Side-chain changes in a minibinder against a putative zinc-finger protein

The target was a putative zinc-finger domain-containing protein from Betaproteobacteria, and the sequence used may represent one domain of it. The site was a helical surface on which exposed hydrophobic side chains lay between positively charged ones. All structures and binding changes described here were computed, and none was measured.

Target sequence: MGKCKHITRLLSDALDRSLTTGEWVAIRLHLPTCSGCRNYRKQIRLLRVAAHSVSGIAAPGTVNSDD

Starting minibinder, 83 residues: SSSEIAKMAKELAKAILEYLKKGDVKGAAKKIKEAMKKAEESGELEEFLEEFEEAREELVEAAKNDPKLKKNYDDLIDIILNN

In silico complex, binder last:
Amino acid sequence: MGKCKHITRLLSDALDRSLTTGEWVAIRLHLPTCSGCRNYRKQIRLLRVAAHSVSGIAAPGTVNSDD
Amino acid sequence: SSSEIAKMAKELAKAILEYLKKGDVKGAAKKIKEAMKKAEESGELEEFLEEFEEAREELVEAAKNDPKLKKNYDDLIDIILNN
Repeated sequence: MGKCKHITRLLSDALDRSLTTGEWVAIRLHLPTCSGCRNYRKQIRLLRVAAHSVSGIAAPGTVNSDD
Repeated sequence: SSSEIAKMAKELAKAILEYLKKGDVKGAAKKIKEAMKKAEESGELEEFLEEFEEAREELVEAAKNDPKLKKNYDDLIDIILNN
């Protein structure tokens, strides 16, 4: 598996689990050198924000009342 | 403390650069492991990672400007990912 594919998988995994210290260091070393992975992180962050907005309106039990 | 963590992050970034300039990629990986373990034991890992992101800018720029250094930088990332 190529490095970019591995890093983008880790960025997606971070939505569902805690990454290890080594995984976070690898991400922080890789992102400055890869615009594709930075763009992917941006897309993941936008999706996370949208999910929180929907959760604050629709989902029971979890509330982002400030948004 | 946050100033102590920032100093540790800056020292790590400089050490990585020196090791990669020598071609000692495994030495650089060992230094990263040691710093991560220290930050984990002190309960300051998140702060360390944030400070490292700033401190590593010189390292990243050097790697972008030197093809041999860039190869060593990429090899370092692969070692970290496989451990």

The starting design met the site with its second, third and fourth helices, which lay against target residues from T21 to T33 and, nearer the N-terminus, K3, H6 and I7. Each candidate was made from the best design so far, called the incumbent, and compared with it.

Candidate 1. Introducing L45->K + K64->R + Y73->N gave a predicted decline in binding. In the incumbent's third helix, L45 rested against target T21, while K64 hydrogen-bonded to the backbone of target P32 and touched T33. Y73, in the fourth helix, lay against target L29 and hydrogen-bonded to its backbone. The candidate could not be placed reliably on the target, so its contacts were unknown. A charge at 45 or the missing ring at 73 could have disturbed nonpolar packing, but the effects were not separable.

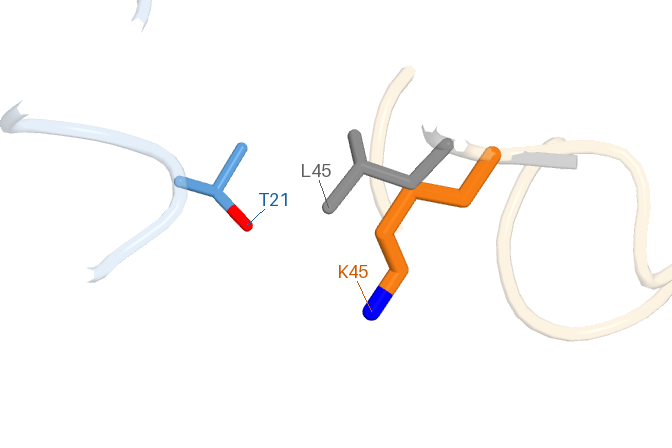
L45->K near target T21, with the variant laid onto the earlier design's pose; in the close-ups the old side chain is gray, the new one orange and the target's residues blue. These views use one predicted model apiece and draw its polar contacts as dashes; the text follows the consensus of the predictions, so the two can differ.

Candidate 2. The V60->K + I77->V variant was expected to bind more weakly than the incumbent. Binder V60 had sat against target P32, and I77, in the fourth helix, had touched target K3, L29 and H30. No dependable arrangement of the new complex emerged. Lysine brings a charge to a contact with a nonpolar proline ring, and valine is a carbon shorter than isoleucine, so either change might have loosened the fit.

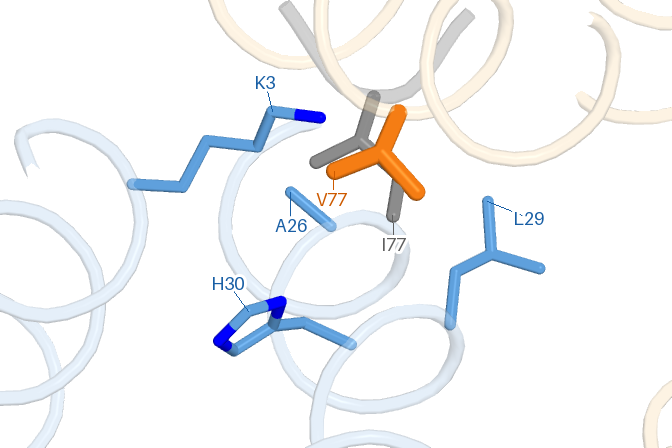
I77->V with target K3, A26, L29 and H30.

Candidate 3. For K70->T + L81->H, the call was that binding went down. Both positions lay in the binder's fourth helix, where K70 had reached target T33 and L81 had nestled among target H6, I7 and A26. The candidate's placement was uncertain. Threonine lacks the reach of lysine, and histidine is more polar than leucine, which may have suited that largely nonpolar patch poorly.

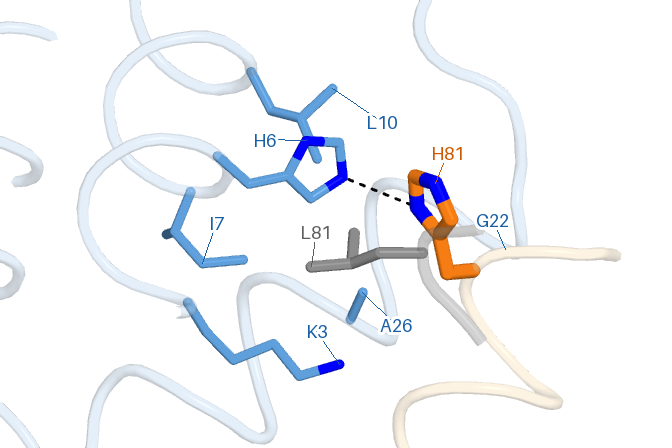
L81->H with target H6, I7, A26 and their neighbours.

Candidate 4. Introducing L49->Y produced no appreciable shift in predicted binding, and the incumbent was retained. The tyrosine, in the third helix, lay against target W24 and R28 as the leucine had, while the hydrogen bond from binder E40 to target T21 disappeared. The position evidently had room for an aromatic ring, but the extra bulk brought no net benefit.

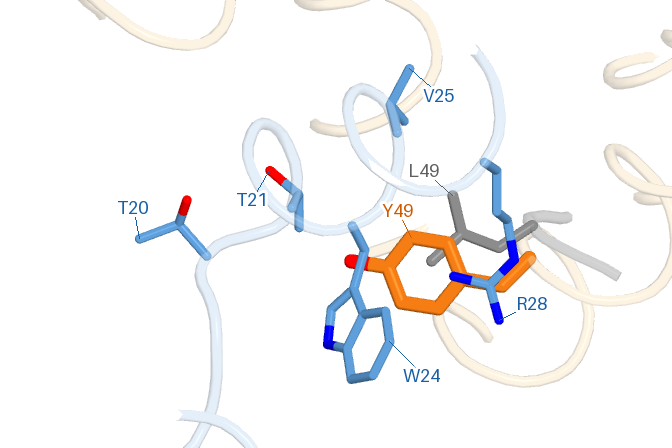
L49->Y with target W24, R28 and nearby T20, T21 and V25.

Candidate 5. Weaker binding was expected of L49->F + I77->T. No reliable complex was obtained to show what became of the contacts of binder L49 with target W24 and R28, or of I77 with target K3, L29 and H30. Since a similar ring had been tolerated at 49, suspicion fell more on the smaller, polar threonine. That inference agreed with candidate 2, although neither candidate changed I77 alone.

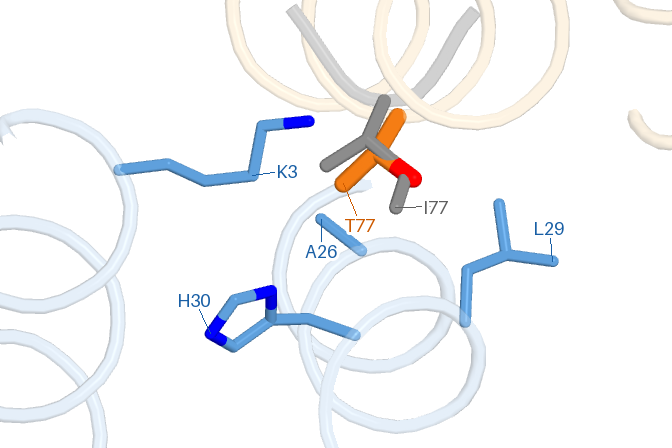
I77->T with target K3, A26, L29 and H30.

Candidate 6. The computed result for I32->A + D78->F was a fall in binding. I32, in the binder's second helix, had covered target V25, and D78, in the fourth, had formed a salt bridge with target K3. The candidate's position on the target remained unresolved. Alanine offers little hydrophobic surface and phenylalanine cannot form a salt bridge, so both changes were plausible causes.

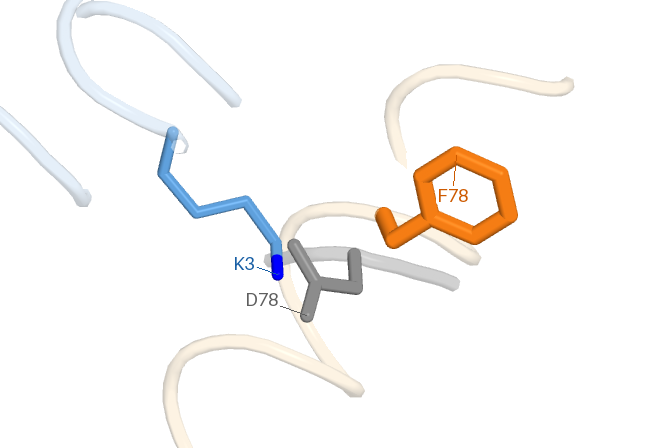
D78->F with target K3.

Candidate 7. Introducing K64->R + D74->V + I80->G lowered predicted binding, and the complex could not be modelled with confidence. Binder K64 had contacted target P32 and T33, D74 had lain beside target K3, and I80 had rested on target G22. Valine removed a negative charge from the vicinity of a lysine. Glycine removed a whole side chain and also tends to destabilize helices. The share of each change was unknown.

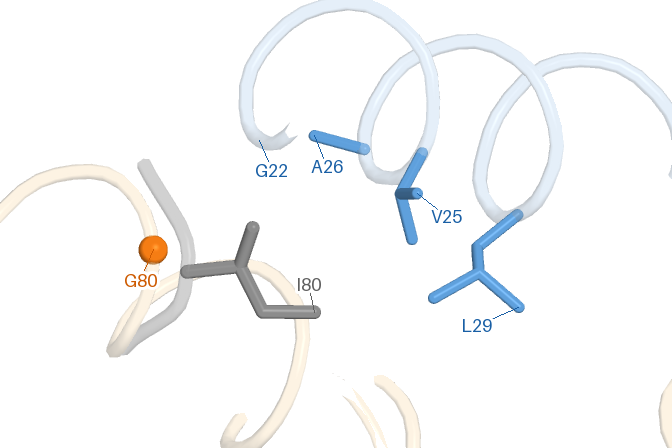
I80->G near target G22, V25, A26 and L29, with the variant laid onto the earlier design's pose.

Candidate 8. The L49->A + D74->P variant was expected to hold the target less tightly than the incumbent. It likewise lacked a trustworthy placement. Alanine was probably too short to replace binder L49 against target W24 and R28. Proline, which has no backbone amide hydrogen, could have distorted the fourth helix where D74 had met target K3.

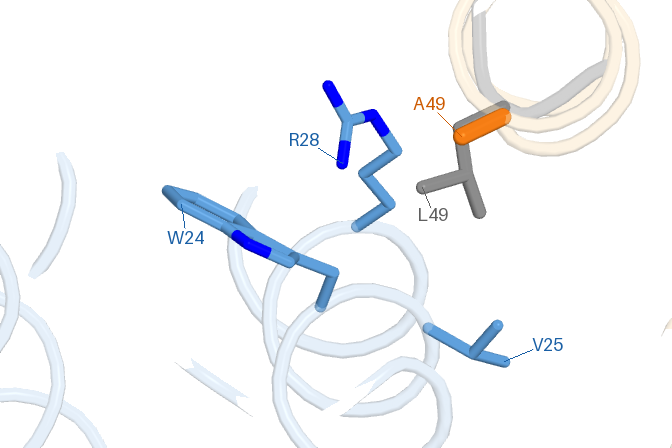
L49->A near target W24, V25 and R28, with the variant laid onto the earlier design's pose.

Candidate 9. For R56->M, the call was a large rise in binding, and the candidate became the incumbent. The arginine, in the third helix, had hydrogen-bonded to the backbone of target R28 and touched P32, whereas the methionine lay against target L29. Binder E53 gained packing with target R28 and L31, and L49 traded target W24 for V25. Binder K64 lost its hold on target P32 and T33. This single change therefore improved the prediction despite giving up hydrogen bonds. A flexible, uncharged side chain probably suited the hydrophobic surface better, and it also removed a positive charge from near target R28.

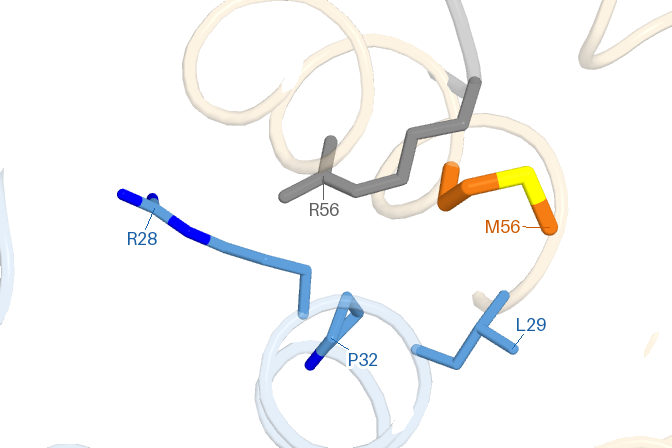
R56->M with target R28, L29 and P32.

Candidate 10. Introducing E50->D + E57->M improved predicted binding, and both changes in the third helix were carried forward. Binder E50 had only grazed target R28 and N64, but the shorter aspartate formed a salt bridge with R28. M57 kept the glutamate's contact with target P32 and extended to R38. Binder L49 gained a backbone hydrogen bond to target R28 while leaving V25, and M56 moved from target L29 to P32. A better-placed carboxylate and more nonpolar cover for the proline were both reasonable explanations, and neither was tested alone.

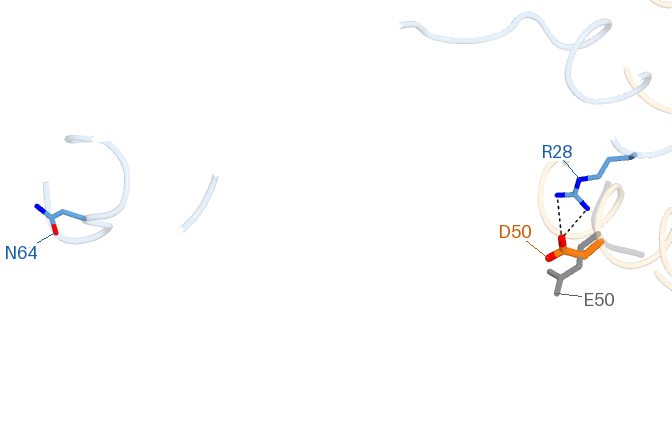
E50->D with target R28 and N64.

Candidate 11. The F48->M + K64->L + N65->Q variant was expected to bind more tightly, and it replaced the incumbent. None of these third-helix positions had been in stable contact with the target in the preceding design, and afterwards only L64 brushed target T33. Binder L49, however, regained target W24 and V25. The direct contacts did little to explain the gain, which may have come from a small adjustment in how the helix sat.

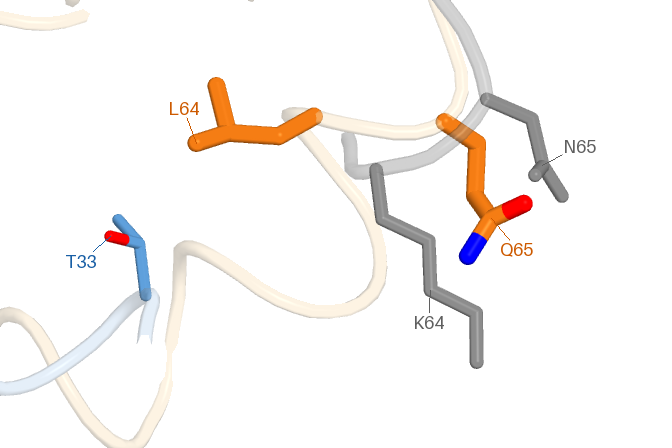
K64->L + N65->Q with target T33.

Candidate 12. The computed result for E40->D + F52->I + E53->D was a steep drop in binding. Binder E40 had hydrogen-bonded to target T21 and F52 had lain against target L29, but neither replacement kept a stable contact. E53 had formed salt bridges with target R28 and R41 while lying along R28, L31 and P32, whereas aspartate retained only the bridge to R28. Binder I32 also lost target L29, and M57 lost target P32 and R38. New contacts of binder M36 with target T21 and M56 with target L29 did not compensate. All the replacements were smaller, which suggested that reach mattered even where charge was conserved.

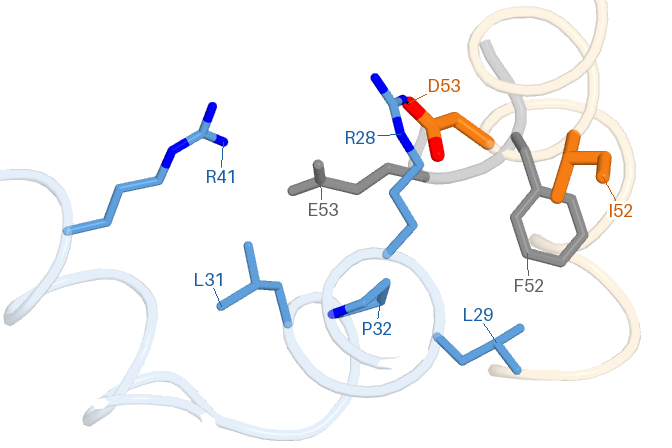
F52->I + E53->D with target R28, L29, L31, P32 and R41.

Candidate 13. Introducing L49->N + E53->G + Y73->F caused a large predicted decline and left no reliable model of the complex. Polar asparagine replaced the binder leucine that had spanned target W24, V25 and R28. Glycine eliminated the side chain that had paired with target R28 and R41. Phenylalanine kept the ring that had lain against target L29 and T33, but lacked a hydroxyl to bond with the L29 backbone. Any of these could have contributed.

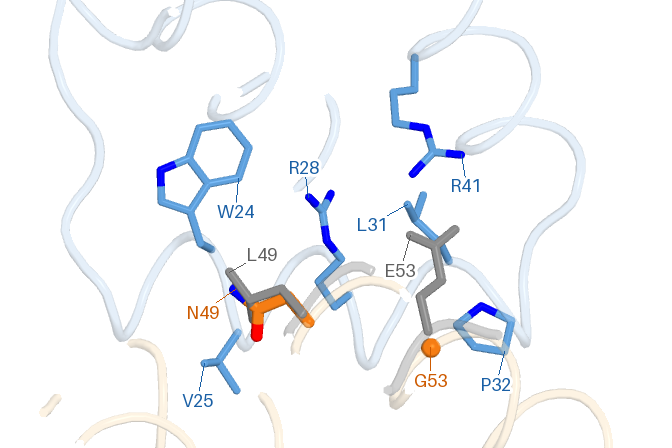
L49->N + E53->G with target W24, V25, R28, L31, P32 and R41.

Candidate 14. Far weaker binding was expected of E46->N + F52->Y + L81->F. Binder E46, in the third helix, had formed a salt bridge with target R28, which the neutral asparagine scarcely reached. Y52 still lay against target L29, and F81 kept the leucine's contacts with target H6 and A26 while adding L10. Binder L45 lost target T21. The missing salt bridge was the most visible defect, although a poorly accommodated hydroxyl at 52 or ring at 81 could not be excluded.

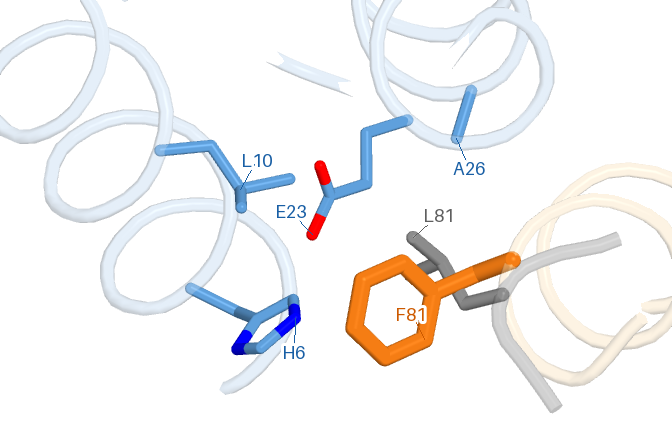
L81->F with target H6, L10, E23 and A26.

Candidate 15. For I5->V, the call was that binding stayed essentially flat, and the change was not kept. Neither residue at this position in the binder's first helix made a lasting contact with the target. Removing one carbon away from the interface apparently mattered little.

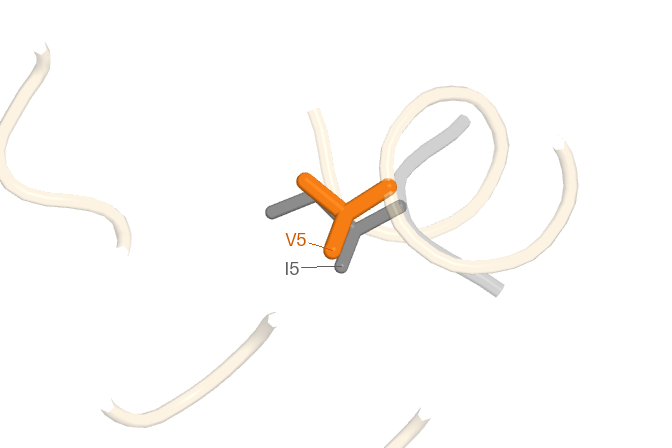
I5->V, with no target residue close enough to be drawn.

Candidate 16. Introducing S3->E + L59->P reduced predicted binding. Neither binder position had a stable target contact before or after the change. Nevertheless, M56 lost target P32 and M57 lost target R38, while V60 gained target T33. A proline within the third helix may have bent the segment carrying these residues, although an effect of E3 in the first helix was not ruled out.

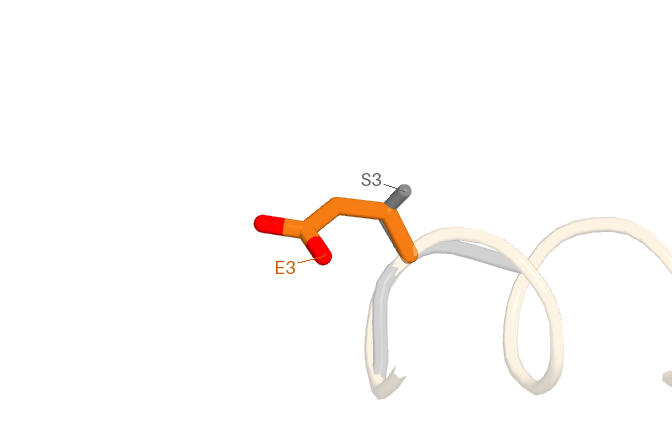
S3->E, with no target residue close enough to be drawn.

Candidate 17. The E53->R + M57->Y + L81->A variant was expected to bind far more weakly, and its placement was uncertain. Arginine reversed the charge of the binder residue that had paired with target R28 and R41, probably turning attraction into repulsion. Tyrosine put a rigid ring where methionine had fitted against target P32 and R38, and alanine removed most of the side chain facing target H6 and A26. The individual effects were not resolved.

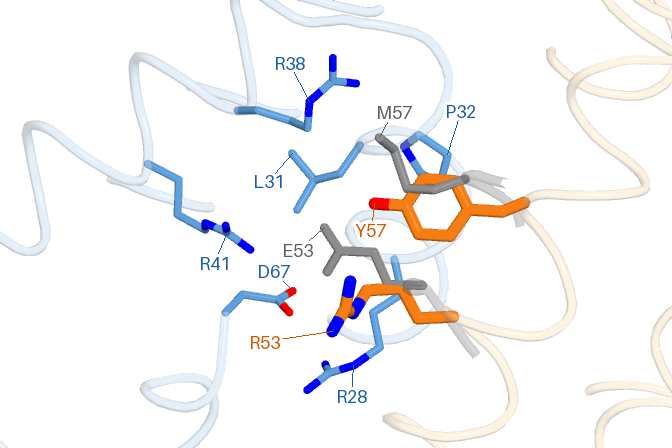
E53->R + M57->Y with target R28, L31, P32, R38 and R41.

The best design overall was candidate 11, which carried F48->M + E50->D + R56->M + E57->M + K64->L + N65->Q. It was predicted to bind far better than the starting design, and its interface was modelled with confidence.

Final sequence: SSSEIAKMAKELAKAILEYLKKGDVKGAAKKIKEAMKKAEESGELEEMLDEFEEAMMELVEAALQDPKLKKNYDDLIDIILNN

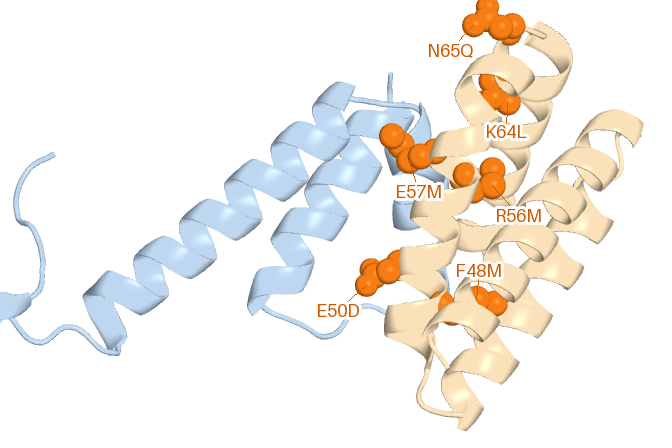
The whole final complex, with the target pale blue, the binder pale orange and the side chains that differ from the start shown as orange spheres.

The predictions favored a binder that covered the target's hydrophobic surface and placed acidic residues against its basic ones. Binder I32, M36, L49, F52, Y73, L76, I77, I80 and L81 supplied substantial nonpolar or aromatic side chains to the patch around target V25, A26 and L29, and M56, M57 and V60 covered target P32. Methionine in place of arginine at 56 was the only gain traced to a single change. Binder E46, D50 and E53 paired with target R28, E53 also reached R41, and D78 paired with target K3. The favored acid length depended on position, with aspartate at 50 and glutamate at 53. Hydrogen bonds from binder E40 to target T21 and from Y73 to the target L29 backbone completed the interface.

The predictions disfavored shrinking the hydrophobic contact residues or making them polar, removing or reversing the negative charges near target R28, and placing proline or glycine in the contacting helices. These cautions came from combined changes, so they applied more firmly as patterns than to any one position.